# Designing a minibinder against a Eubacteriales transcriptional regulator

The starting design is an 85-residue helical minibinder that lays its first and third helices against the target, a transcriptional regulator from Eubacteriales.

Target: MNNLFRQMLICEKKIHQIKLDSIQDDFNQNEWIIMNSLYEVQVEKVLENDAMKHPGVRCLAEMMQCTPPMISKILRGLEKKDMITRSMDQQDKRNVQVTLTEFGKEKVKEGRIVLAAYTDQIVKRFGEEKLGQIIDFMNEFYEVSKEVMNDMNTENN

Starting design: SSRKEELIKDLKETLDDIEEIIDMQVEAGNLSEKDAEIIKTKTREDFGKLLDEYESGRITDKEHEEKLNEVYMEAEDRINSYVDR

Structure prediction before any mutation:
């Protein structure tokens, strides 16, 4: 592997290690992902795909790339904290629908404010222009990577 | 060990969660009480076997986690097959 490419992968890994649960107390990272996704669907009415319309254990397991028992454990913990409730989905009798409580909605809103303050400080200190350049380079890097992959597949035919 | 105790707790809580889901299906009118008890009995047997294998040391922590996923999915499929009837 090219040495610069390896250095890039190391940097990417370091960025992914930054976790929200170091800047707020209500949710660990997995709890946050679930709770914020529910908030986007149920409060902001943003539909990213059909699988999130009526989120159940299978939908959440696929989203989180973890097992159904692990999702079940996380949901039980959230329900014990009064963050969510579970009910049978009226349109799909196989789906246990997960719904935010009013307390859960307020806690997600608080976490979104903390996350926004954190990310706004990063953008402010790093600079919008530099971040824009990084985004442009990442998109270009992606397109070059696709082109190389396509060329290798075509030459091997 | 503390890890073993944690995994046993997770197994028992997972079984409890499945039984709660079965109860919700009964309350929703999707399962009869009779069918719910059939499903619970088979599910308890499957979880009991896994617990025995793990507590006795016949399987590793990793094998336990893999089998827990399998037993959970089998229980879910069992519930769905009755609900779909």
């Amino acid at each position: 592997m090219n040495n610069l490419f390896r250095q890039m992968l190391i940097c990417e890994k370091k960025i992914h290690q930054i976790k929200l649960d170091s800047i707020q107390d209500d949710f660990n990272q997995n709890e946050w992902i679930i709770m914020n996704s529910l908030y986007e669907v149920q409060v902001e009415k943003v539909l990213e795909n059909d699988a999130m319309k009526h989120p159940g254990v299978r939908c959440l397991a696929e989203m989180m790339q973890c097992t159904p028992p692990m999702i079940s454990k996380i949901l039980r913990g959230l329900e014990k904290k009064d963050m969510i409730t579970r009910s049978m989905d009226q349109q799909d009798k196989r789906n246990v629908q997960v719904t935010l409580t009013e307390f859960g909605k307020e806690k997600v809103k608080e976490g979104r404010i903390v996350l926004a303050a954190y990310t706004d400080q990063i953008v402010k200190r790093f600079g919008e222009e530099k971040l824009g350049q990084i985004i442009d380079f990442m998109n270009e890097f992606y397109e070059v990577s696709k082109e190389v992959m396509n060329d290798m597949n075509t030459e091997n035919n | 060990s503390s890890r073993k105790e944690e995994l046993i707790k997770d197994l028992k809580e997972t079984l409890d969660d499945i039984e709660e889901i079965i109860d919700m299906q009964v309350e929703a009118g999707n399962l009869s009480e009779k069918d719910a008890e059939i499903i619970k009995t088979k599910t308890r047997e499957d979880f009991g076997k896994l617990l025995d294998e793990y507590e006795s040391g016949r399987i590793t922590d990793k094998e336990h986690e893999e089998k827990l996923n399998e037993v959970y999915m089998e229980a879910e499929d069992r519930i769905n097959s009755y609900v779909d009837r």

On binder helix 1, Asp10, Glu13 and Asp17 face a target helix bearing Lys73 and Arg76, while Ile21, Met24, Gln25 and Ala28 cover target strands around Met88 and Val96. On binder helix 3, Tyr72 rests on target Pro68 and Pro69, and Glu76 pairs with target Arg58.

All structures and effects here are computed predictions, unverified by experiment. Each design mutates the best one so far, the template, and is compared with it. Residues belong to the binder unless marked as the target's.

1. Consider T14P+E76Q+N80W. Predicted verdict: a loss. Pro14 settles against target Pro69, Gln76 gives up the salt bridge to target Arg58, and Trp80 reaches target Lys93 as well as Arg94. Proline lacks the backbone hydrogen a helix needs, so strain in helix 1 is a plausible cause, though it is not isolated.

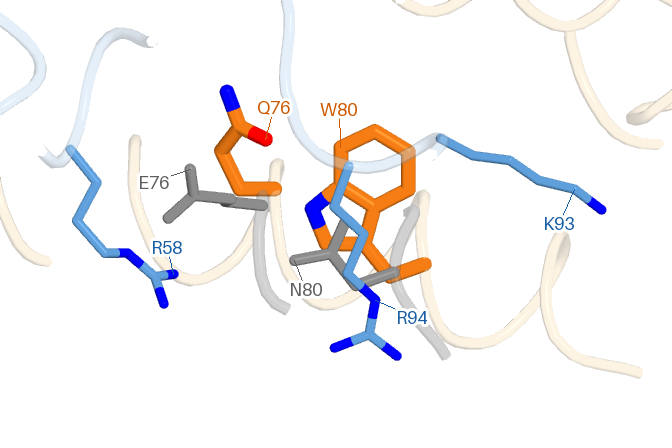
N80W and E76Q with target Arg58, Lys93 and Arg94, showing old side chains in gray, new ones in orange and target residues in blue. Throughout, dashed lines are the polar contacts of just the one model drawn; only those that persist from model to model count as bonds in the text.

2. The I21D+Q25I+N69S variant's predicted affinity increases. Asp21 still touches target Val96 and takes over from Glu20 in pairing with target Arg86. Ile25 loses glutamine's hydrogen bond to the target Lys93 backbone but lies against target Met88 and Val96, a nonpolar patch that probably suits it. Ser69 keeps the old contacts. The mutations share the credit, and all enter the new template.

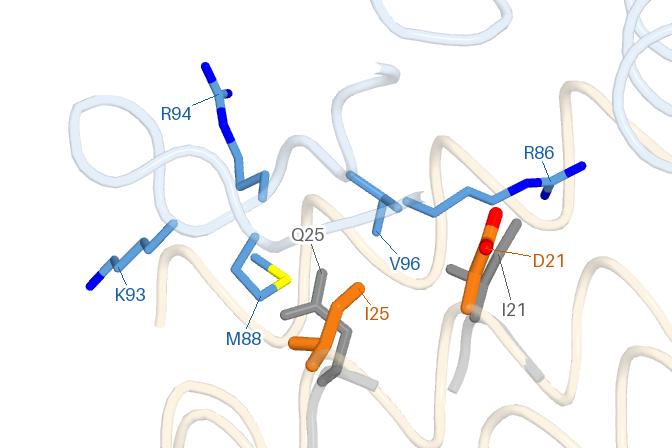
Q25I and I21D with target Arg86, Met88, Lys93 and Val96.

3. Our model suggests that E20R+L68E enhances recognition of the target. Glu20 has no stable partner in the template, whereas Arg20 forms a salt bridge with target Glu79, despite the nearby positive charge of target Arg86. Glu68 touches target Pro69 as leucine does. Replacing an acid near target Glu79 may help, but neither mutation is tested alone. Both are carried forward.

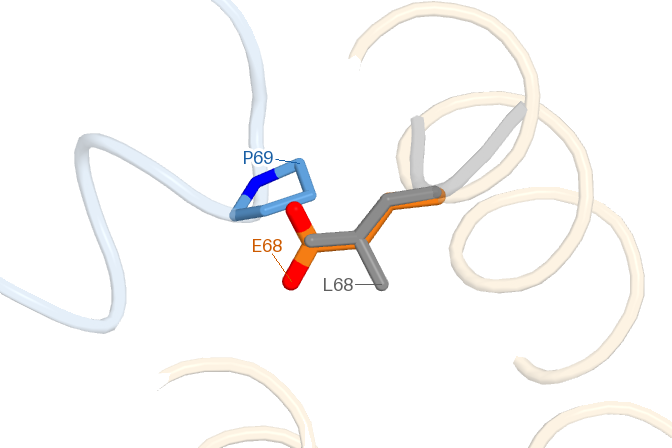
L68E with target Pro69.

4. Consider D21E+E68Y+E76D. Predicted verdict: neutral, so the template stays. Glu21 switches its salt bridge from target Arg86 to Arg94, Asp76 pairs with target Arg58 and Arg94, and Tyr68 remains on target Pro69. Glu6 and Asp10 lose their bridges to target Lys73, with Asp10 turning to target Arg76. These exchanges may roughly cancel.

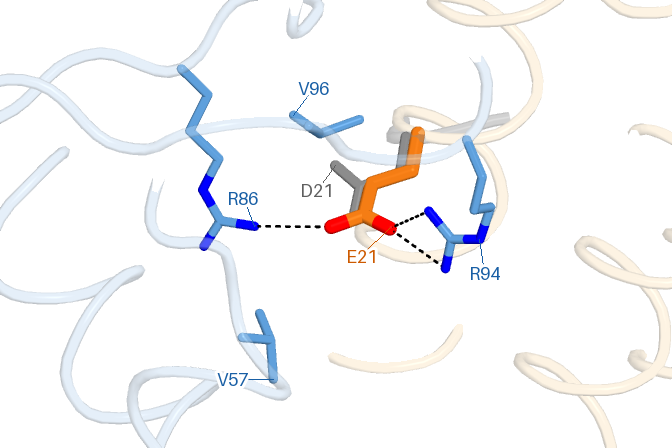
D21E with target Arg86, Arg94 and Val96.

5. The K34S+S69N+E76D variant's computed affinity is about the same, and the template is kept. Position 34, on helix 2, has no lasting target contact either way. Asn69 still meets target Thr67, and the shorter Asp76 still reaches target Arg58, so the interface chemistry changes little.

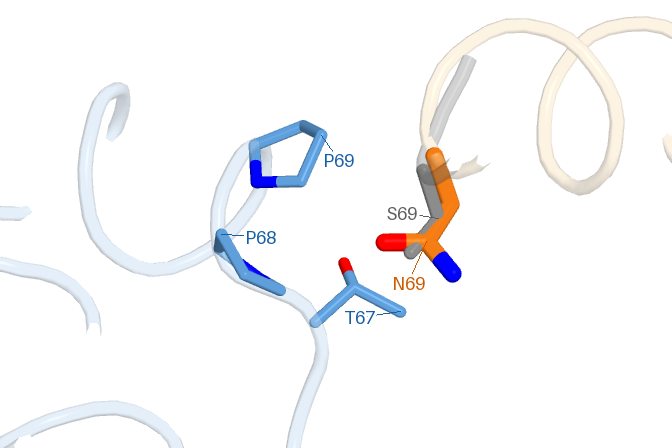
S69N with target Thr67, Pro68 and Pro69.

6. Our model suggests that D10F+E76D+D84R hinders recognition. Phe10 lies against target Pro69 and Lys73, but the lysine loses its salt bridges to both Asp10 and Glu6. Arg84 turns a salt bridge with target Arg94 into a meeting of positive charges. Removing acids that face basic residues is the likely cost.

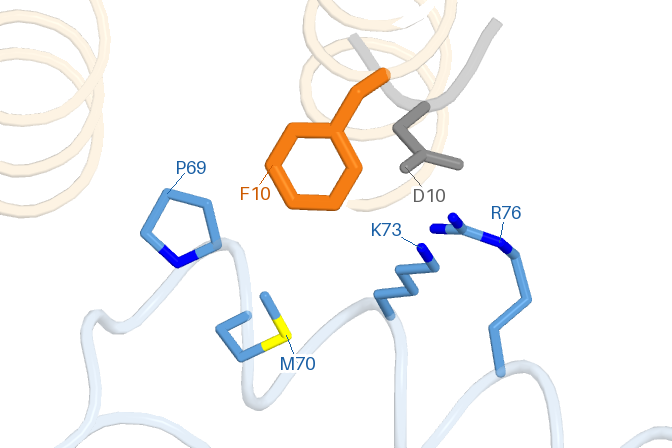
D10F with target Pro69, Lys73 and Arg76.

7. Consider I25Q+V83I. Predicted verdict: a loss. Gln25 stays on target Met88 and regains its hydrogen bond to the target Lys93 backbone. Val83 rests on target Lys93 and Arg94, whereas the larger Ile83 only grazes the lysine. Either mutation could be responsible; restoring a hydrogen bond does not guarantee improvement.

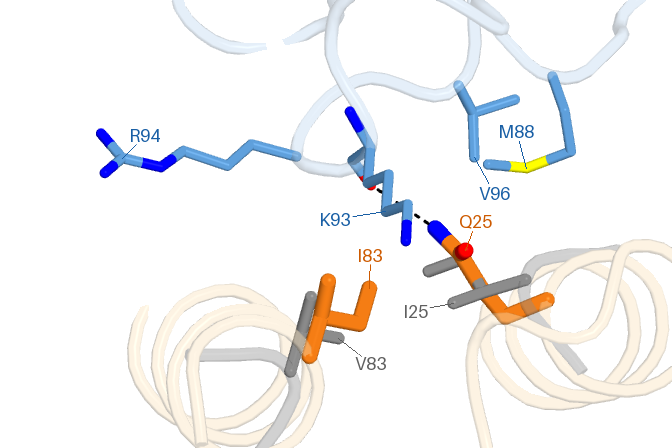
I25Q and V83I with target Met88, Lys93 and Arg94.

8. The R20Q+D21T+I25Q variant's predicted affinity decreases. Gln20 and Thr21 forfeit the salt bridges to target Glu79 and Arg86, and Thr21 scarcely reaches target Val96. Gln25 again bonds to the target Lys93 backbone, while Asn30 loses its own bond there and Ala28 leaves target Met88. I25Q, shared with design 7, is a suspect, although the lost charges complicate the reading.

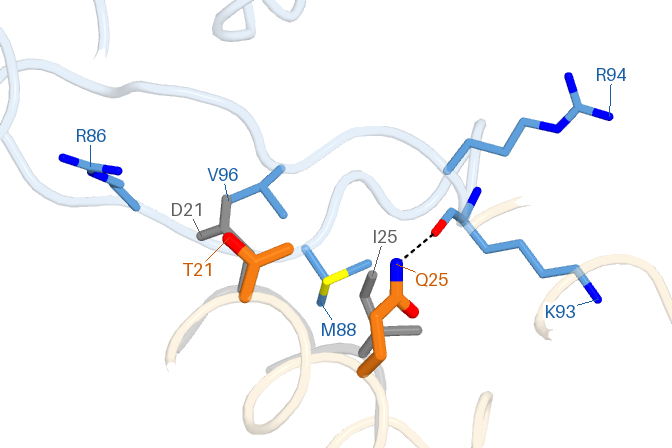
I25Q and D21T with target Arg86, Met88, Lys93 and Val96.

9. Our model suggests that D21E+Y72W has little effect on recognition, so the template stands. Glu21 preserves the contacts with target Arg86 and Val96. Trp72 covers target Val57, Pro68 and Pro69 just as tyrosine does. Aromatic faces sit well on proline rings, and either ring system appears to serve.

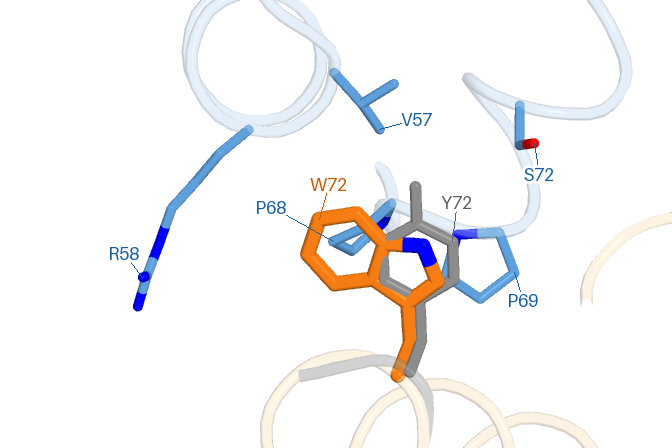
Y72W with target Val57, Pro68 and Pro69.

10. Consider D10F+A28N+S69Y. Predicted verdict: a large loss. In the template, Asp10 pairs with target Lys73, and the small Ala28 and Ser69 fit against target Met88 and Thr67. The variant cannot be placed reliably, so there are no new contacts to interpret. Lost charge and added bulk may both contribute.

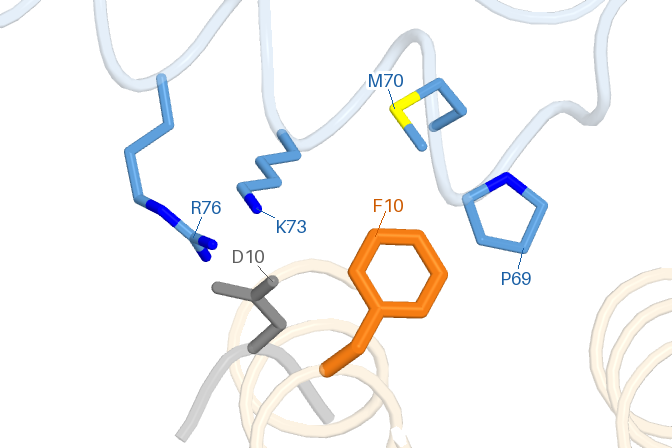
D10F with target Pro69, Met70 and Lys73.

11. The A28G+V83I+D84E variant's modelled affinity decreases. Gly28 lacks the methyl group that touches target Met88, and glycine tends to loosen helices. Ile83 keeps target Lys93 but loses target Arg94, while Glu84 retains the salt bridge to that arginine. Asn30 also lets go of target Lys93, suggesting a poorer fit at this end of the interface.

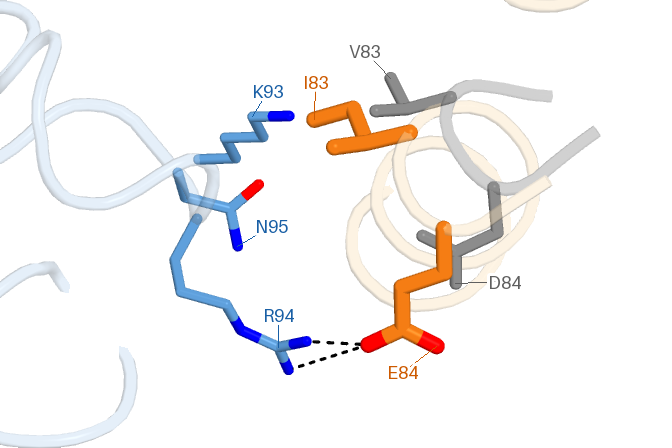
V83I and D84E with target Lys93, Arg94 and Asn95.

12. Our model suggests that E13Q+D17Y+D21H hinders recognition. Positions 13 and 17 lose their salt bridges to target Arg76, and position 21 loses its bridge to target Arg86. Tyr17 spreads over target Val57, Ser72, Leu75 and Arg86 and adds a hydrogen bond, but this apparently cannot make up for the missing acids.

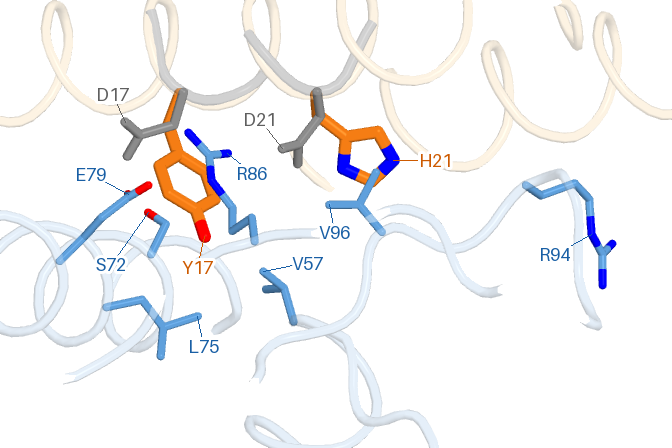
D17Y and D21H with target Ser72, Leu75, Arg86 and Val96.

13. Consider E68R+Y72Q+M73Q. Predicted verdict: a large loss. In the template, Glu68 touches target Pro69, Tyr72 covers target Val57 and both prolines, and Met73 only brushes the target. Losing the aromatic ring is a reasonable explanation, but the mutations come together and the model finds no trustworthy bound arrangement.

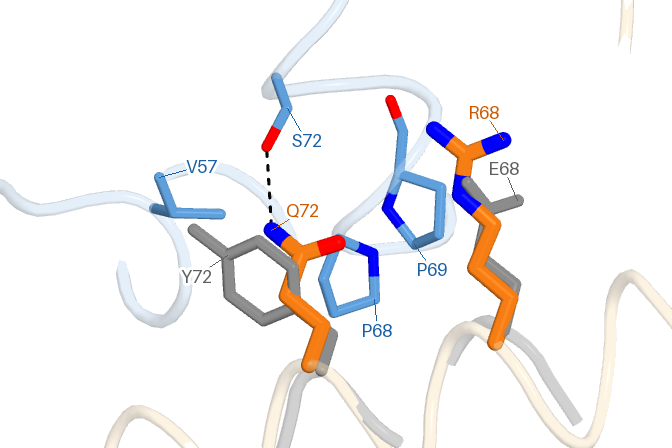
Y72Q and E68R with target Val57, Pro68 and Pro69.

14. The T14L+E76W variant's predicted affinity is roughly maintained, leaving the template in place. Leu14 makes fuller contact with target Pro69 than threonine does. Trp76 merely skims target Arg94, and positions 76 and 77 both lose their salt bridges to target Arg58. Either those bridges matter little or the leucine compensates.

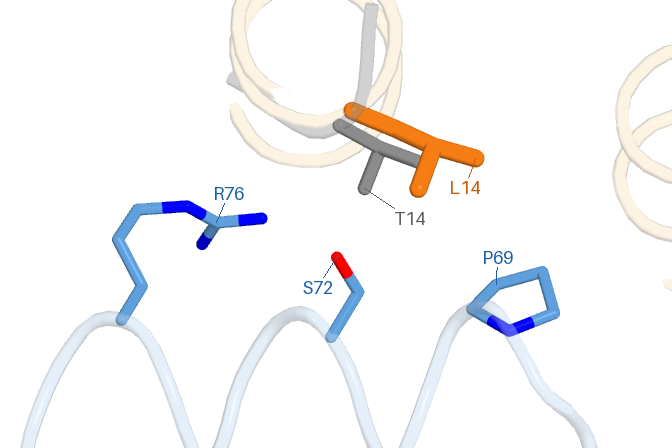
T14L with target Pro69, Ser72 and Arg76.

15. Our model suggests that S69N+E76D leaves recognition about the same, and neither mutation is kept. Asn69 holds the contact with target Thr67, and Asp76 the salt bridge to target Arg58. Agreement with design 5 implies that K34S makes little difference there.

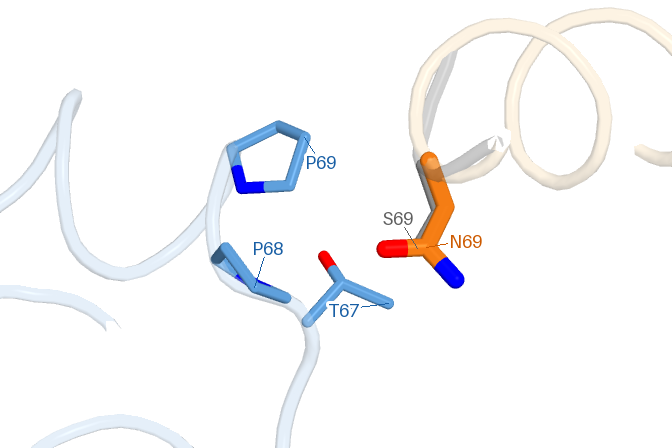
S69N with target Thr67, Pro68 and Pro69.

16. Consider R20Q+D21T+E76D. Predicted verdict: neutral, with no change of template. The salt bridges to target Glu79 and Arg86 vanish, as in design 8, while Asp76 still pairs with target Arg58. Here Ile25 is retained, which points to I25Q as the likelier problem in design 8, provided E76D is not compensating.

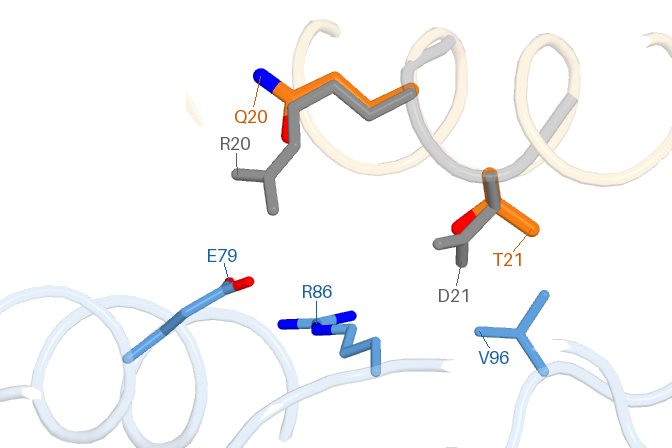
D21T and R20Q with target Glu79, Arg86 and Val96.

The best overall is design 3, which carries E20R+I21D+Q25I+L68E+N69S. It is predicted to be far better than the starting design, with a confidently modelled interface.

Final design: SSRKEELIKDLKETLDDIERDIDMIVEAGNLSEKDAEIIKTKTREDFGKLLDEYESGRITDKEHEEKESEVYMEAEDRINSYVDR

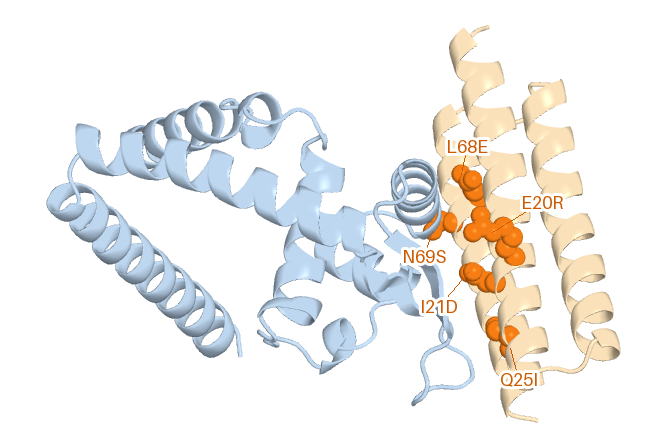
The final complex, with the target pale blue, the binder pale orange and side chains that differ from the start as orange spheres.

Against this target, the predictions favor acids facing its basic residues: Glu6 and Asp10 toward target Lys73, Glu13 and Asp17 toward target Arg76, and an acid at 84 toward target Arg94. They also favor an aromatic ring at 72 over target Val57, Pro68 and Pro69, and nonpolar Met24, Ile25 and Ala28 on the target strands, with Asn30 and Val83 against the target loop around Lys93.

Arg20 and Asp21 match target Glu79 and Arg86 but appear replaceable, and positions 68, 69 and 76 tolerate some variety. Because the mutations all come in groups, these preferences remain inferences. The predictions argue against proline or glycine in helix 1, removing its acids at 10, 13 and 17, glutamine at 25 or 72, added bulk at 28 and 69 together, isoleucine at 83, and a positive charge at 84.